Engineer: The target is a PadR family transcriptional regulator from Syntrophoarchaeum: MRMPSGFFKFHTLRLLNERPMYGYEIIREIERKTEKKPSQGSIYPILHELEEKGFVEATWHVVEKGPSRKYYHITDKGREEFERAKQKLTEVFNALFD

The starting minibinder is: MSEFTEEEVQKLKNDILHGALVTGHLILMKLFDNGLLEKPTRRKRQKFYRLFRELIDENEGNGQDVSEVRDYLEYVMAVDAQ

Predicted structure:
């Protein structure tokens, strides 16, 4: 079953709420924690959309060895939306644990 | 001029919310499959599906494309009905 794109959007914000990450780390961590691997063709457009709409921001990290890489940070706007989604999840979850 | 409207931002917010609910469903199934949680009763499972569908319907009524998440919900409900 293919995951809806919102699944990867939510998990991108969840991970960045924990700490900043490079794009390749986000892919690896989503797969590790959910067992669902986003393709590069899906995750990088998601990061682009989140950045354009102000939910994340990126800086370029210059490294001594290898190419510069985008390093993503959640913004206050992104954190607020993650908390809103988490709150809704909690409300719906109560239907299964009451 | 900005290329993003309030509607496009709201669509992204709704996508994230749908993703949270998909995640919740997957977590419950994993906990159940691993024996860490009793299988929720049929009534509780049906309530979860109803609340999820109500959110999807609201977003569709607001003009959003919900086809991906609706397909997901209908698939998991069909599997549960077997």
């Amino acid at each position: 079953m293919r995951m809806p794109s919102g699944f990867f959007k939510f998990h991108t914000l969840r991970l960045l709420n924990e700490r900043p990450m490079y794009g390749y780390e986000i892919i690896r961590e989503i797969e590790r924690k959910t067992e669902k691997k986003p393709s590069q063709g899906s995750i990088y457009p998601i990061l682009h959309e989140l950045e354009e709409k102000g939910f994340v921001e990126a800086t370029w990290h210059v490294v001594e060895k290898g190419p510069s890489r985008k390093y993503y940070h959640i913004t206050d706007k992104g954190r607020e939306e993650f908390e809103r989604a988490k709150q809704k999840l909690t409300e719906v979850f109560n239907a299964l644990f009451d | 001029m900005s290329e993003f409207t309030e509607e496009e931002v709201q669509k992204l917010k709704n996508d994230i919310l749908h993703g949270a609910l998909v995640t919740g469903h997957l977590i419950l199934m994993k906990l159940f499959d691993n024996g860490l949680l009793e299988k929720p009763t049929r009534r509780k499972r049906q309530k979860f599906y109803r609340l999820f569908r109500e959110l999807i319907d609201e977003n569709e009524g607001n003009g959003q494309d919900v086809s991906e998440v609706r397909d997901y919900l209908e698939y998991v409900m069909a599997v549960d009905a077997q």

Analyst: Every structure and binding effect discussed here is computed, not measured.

Engineer: Should I expect V22I/L37M to leave binding intact, or change it?

Analyst: Change it for the better, by prediction, so this becomes the parent sequence. In helix 1, binder Ile22 keeps valine's contact with target Phe7 and also reaches Pro4, plausibly through its extra carbon. The binder's loop residue 37 meets target Phe97 either way. Neither change can take sole credit.

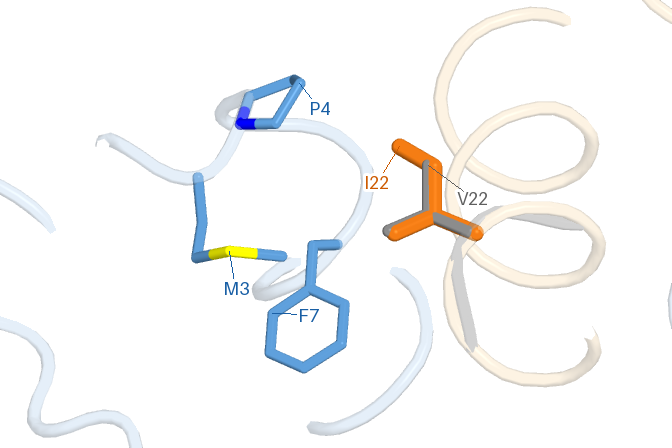
V22I is shown with the old side chain gray, the new one orange, and target Met3, Pro4 and Phe7 blue. These views use one predicted model apiece and draw its polar contacts as dashes; the description keeps to bonds found in a majority of the models.

Engineer: Does I22Y/M29K show enhanced affinity over the parent sequence?

Analyst: No, predicted affinity is greatly diminished. Binder Tyr22 adds target Met3, but binder Leu21 and Tyr72 lose target Val92 and Pro4, respectively. Binder position 29 has no lasting target contact before or after, so the cause is uncertain.

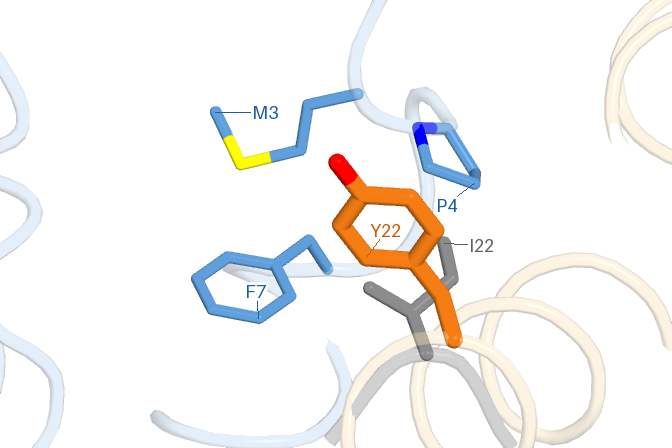
I22Y is shown with target Met3, Pro4 and Phe7.

Engineer: With L51E, is binding tightened or loosened?

Analyst: Tightened, by the look of the prediction, and the change is kept. In helix 2, binder Leu51 only grazes target Ala95, and glutamate finds no steady partner. Binder Thr23 gains target Leu89, but the local contacts don't explain the improvement.

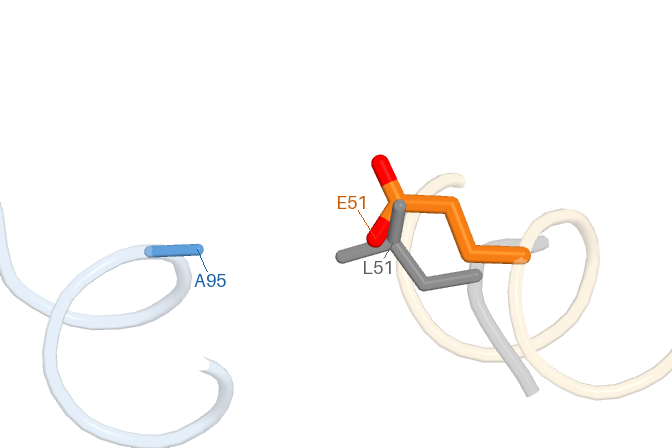
L51E is shown with target Ala95.

Engineer: Would K13P/P40R be expected to raise or lower binding?

Analyst: Lower it sharply, most likely. Binder position 13 keeps target Phe55 but loses Glu81, and the binder's loop position 40 lets go of target Phe97. Binder Val9 and Leu12 also shed contacts, perhaps because proline, lacking a backbone hydrogen bond donor, distorts helix 1.

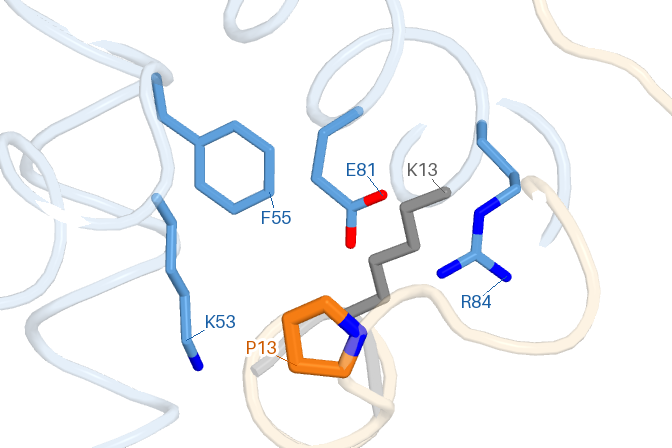
K13P is shown with target Lys53, Phe55, Glu81 and Arg84.

Engineer: Is V9E/P40F a poorer binder than the parent sequence?

Analyst: No, it is predicted to be better, and both changes carry forward. Binder Glu9 stays against target Phe55, trading valine's contact with target Lys53 for a salt bridge to Lys77. Binder Phe40 covers target Leu96 and Phe97, where proline met only the latter. Charge pairing, broader hydrophobic cover or contact shifts elsewhere could each contribute.

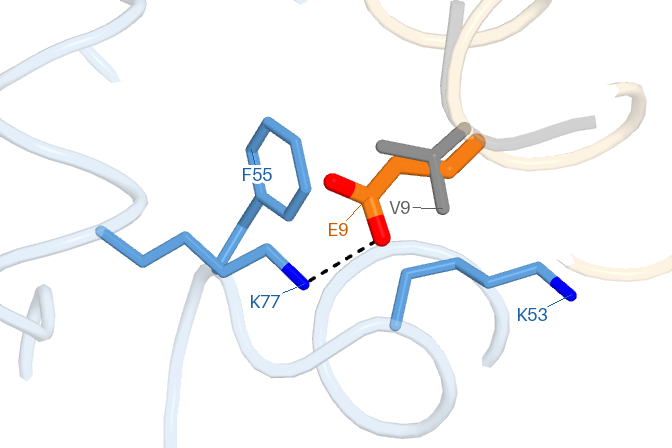
V9E is shown with target Lys53, Phe55 and Lys77.

Engineer: Should I expect H18M/I22Y to leave binding intact, or change it?

Analyst: Leave it intact, as modelled, so the parent sequence stays. Binder position 18 loses target Pro4, while Tyr22 exchanges target Phe7 for Met1 and Met3. Tyrosine is tolerable here, suggesting that the earlier drop involves M29K or that particular pairing.

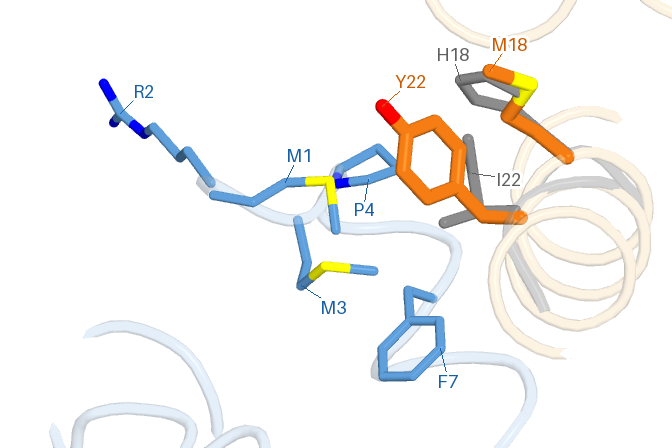
H18M/I22Y is shown with target Met1, Arg2, Met3, Pro4 and Phe7.

Engineer: Does E8R/D15E show enhanced affinity?

Analyst: No, predicted affinity is comparable. In helix 1, reversing the charge of binder Glu8 removes its salt bridge to target Lys53. Binder Glu15 preserves aspartate's bridge to target Lys9, though it approaches the similarly charged Glu49.

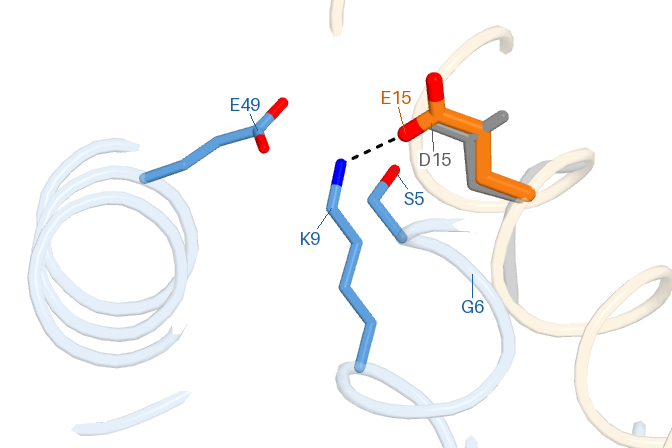
D15E is shown with target Ser5, Gly6, Lys9 and Glu49.

Engineer: With L12I/K47R, is binding tightened or loosened?

Analyst: Seemingly neither, in the model. Binder Ile12 retains target Glu49, Lys53 and Phe55 but drops leucine's contacts with Lys9 and Leu50. In helix 2, binder Arg47 rests on target Ala95 as lysine does. Conserving each side chain's character may suffice.

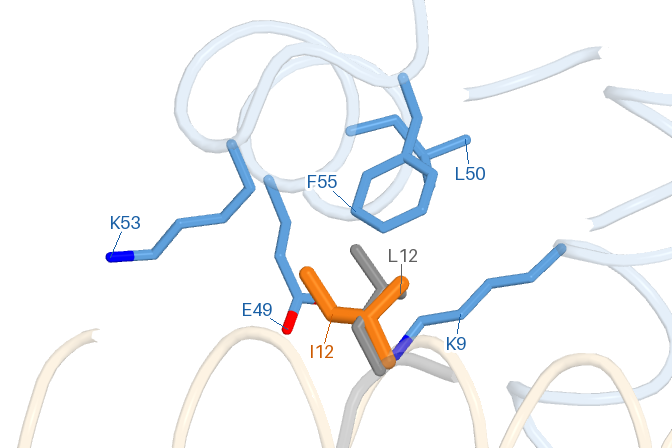
L12I is shown with target Lys9, Glu49, Leu50, Lys53 and Phe55.

Engineer: Would I27V/L55Q be expected to raise or lower binding?

Analyst: Neither; predicted binding is about the same. The binder's smaller Val27 still reaches target Phe93. In helix 2, Gln55 lies against target Lys88 and Val92 as leucine does, so that spot appears to accept a polar group.

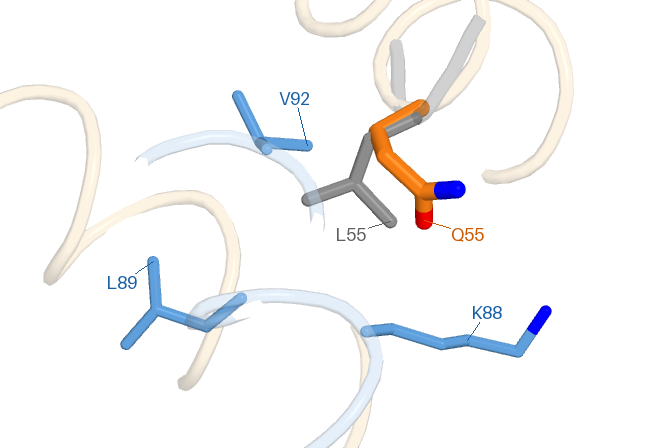
L55Q is shown with target Lys88, Leu89 and Val92.

Engineer: Is D15M/G24F a poorer binder than the parent sequence?

Analyst: Yes, poorer by prediction. Binder Met15 touches target Lys9 but cannot form aspartate's salt bridge. Binder Phe24 presses on target Leu89, Val92 and Phe93, where glycine makes scant contact, while binder Thr23 and Ile27 lose their hold on that patch. Lost charge pairing, crowding or both may be responsible.

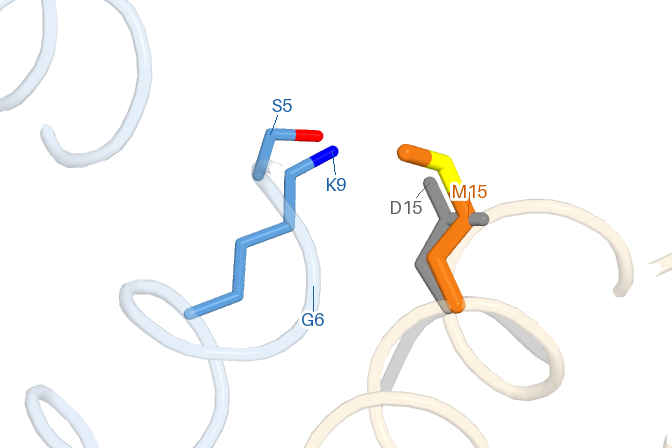
D15M is shown with target Ser5, Gly6 and Lys9.

Engineer: Should I expect G19F to leave binding intact, or change it?

Analyst: Change it, much for the worse, the prediction says. Binder Gly19 skims target Gly6, Phe7 and Phe10. Phenylalanine instead meets target Lys9, Phe10 and Leu13, while binder Glu8 loses its salt bridge and Leu12 loses some packing. The ring probably keeps helix 1 from seating closely.

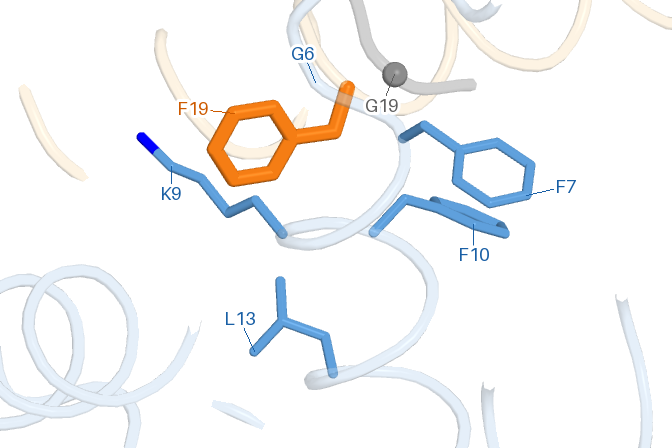
G19F is shown with target Gly6, Phe7, Lys9, Phe10 and Leu13.

Engineer: Does E8D show enhanced affinity?

Analyst: No, computed affinity is comparable. The binder's shorter Asp8 only brushes target Lys53, giving up the salt bridge. As with arginine there, this suggests the bridge is dispensable.

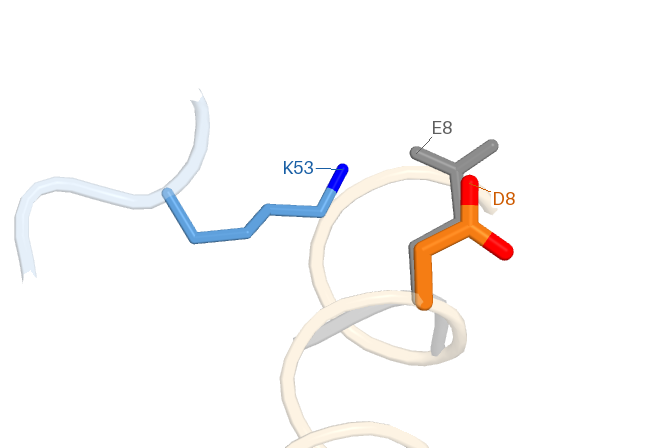
E8D is shown with target Lys53.

Engineer: With I27A/E58M, is binding tightened or loosened?

Analyst: Seemingly neither, as computed. Even alanine at binder position 27 contacts target Phe93. In helix 2, Met58 stays against target Lys88 without glutamate's salt bridge, and binder Lys30 loses its bridge to target Glu35. Neither pairing looks essential.

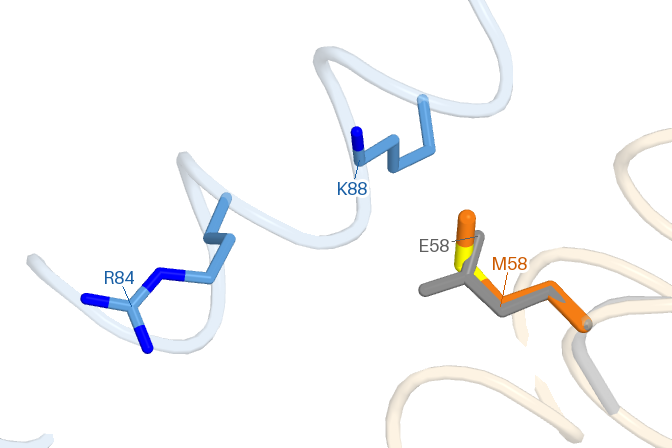
E58M is shown with target Arg84 and Lys88.

Engineer: Would K44Q/E51L be expected to raise or lower binding?

Analyst: Neither; modelled binding holds level. Binder Gln44 keeps lysine's contact with target Leu96 and adds hydrogen bonds to the backbone of Leu96 and Asp98. Binder position 51 now meets target Val92 with either side chain. Restoring leucine shows no net cost, so glutamate's earlier benefit may depend on context, or Gln44 may compensate.

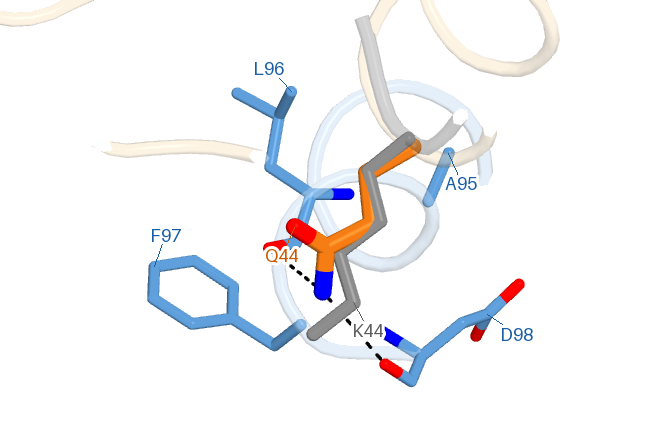
K44Q is shown with target Ala95, Leu96, Phe97 and Asp98.

Engineer: Is K13A/F40A a poorer binder than the parent sequence?

Analyst: No, this design is predicted to be equivalent. Binder Ala13 keeps target Glu81 but loses Phe55, and binder Ala40 keeps target Leu96 but loses Phe97. Binder Leu31 picks up target Phe93 and Phe97, possibly making up for the missing ring.

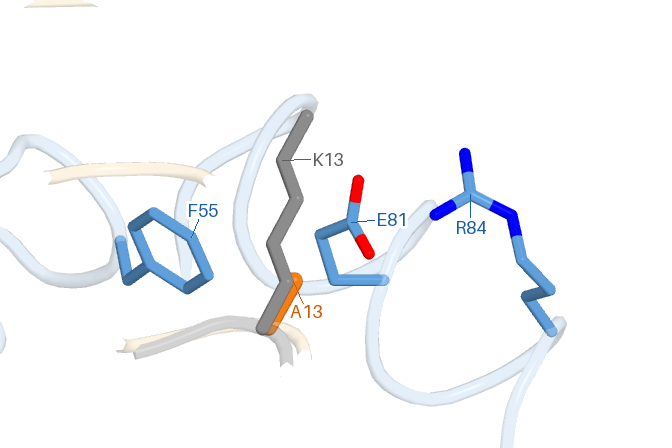
K13A is shown with target Phe55, Glu81 and Arg84.

Engineer: Should I expect K44Q/K47E to leave binding intact, or change it?

Analyst: Leave it intact, by prediction. Binder Gln44 again adds a hydrogen bond to the backbone of target Leu96. Binder Glu47 touches target Ala95 just as lysine and arginine do, so charge seems unimportant to that contact.

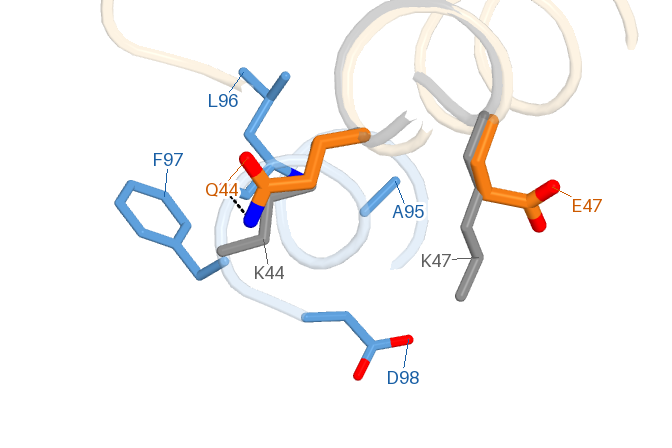
K44Q/K47E is shown with target Ala95, Leu96, Phe97 and Asp98.

Engineer: Which design comes out best overall?

Analyst: The one carrying V9E/V22I/L37M/P40F/L51E, predicted to bind far better than the start, with a confidently modelled interface: MSEFTEEEEQKLKNDILHGALITGHLILMKLFDNGLMEKFTRRKRQKFYREFRELIDENEGNGQDVSEVRDYLEYVMAVDAQ

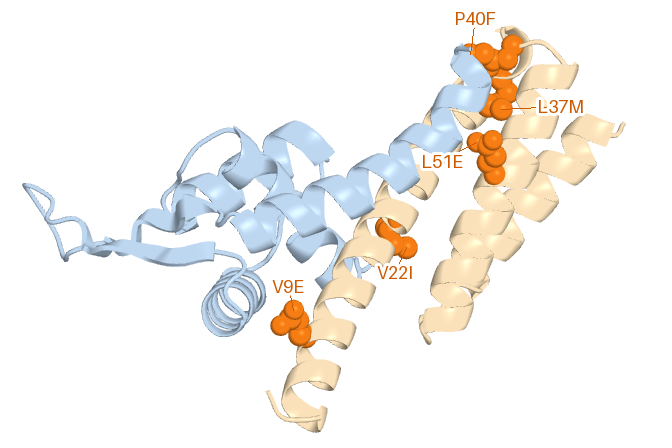
The final complex shows the target in pale blue, the binder in pale orange, and side chains differing from the start as orange spheres.

Engineer: What does this target want from a binder?

Analyst: The predictions favor a closely seated, hydrophobic face on helix 1: leucine or isoleucine at binder position 12 against target Phe55, Ile16 and Ala20 against target Phe10, and Ile22 and Leu26 against target Phe7. From helix 2, binder Phe48 and Phe52 cover target Val92 and Phe93. Of these, only positions 12 and 22 are varied, so the others rest on contacts alone.

Around that core, they favor acidic residues at binder positions 9 and 15, facing target Lys77 and Lys9, and a nonpolar residue at 40 near target Leu96, though this evidence comes from paired changes. Binder Glu51 helps in one setting, while positions 8, 27, 44, 47, 55 and 58 tolerate the substitutions tried.

They disfavor bulk at binder Gly19 most clearly. Proline within helix 1, arginine at 40, lysine at 29, a large residue at 24 and an uncharged one at 15 also warrant caution, although none is tested alone.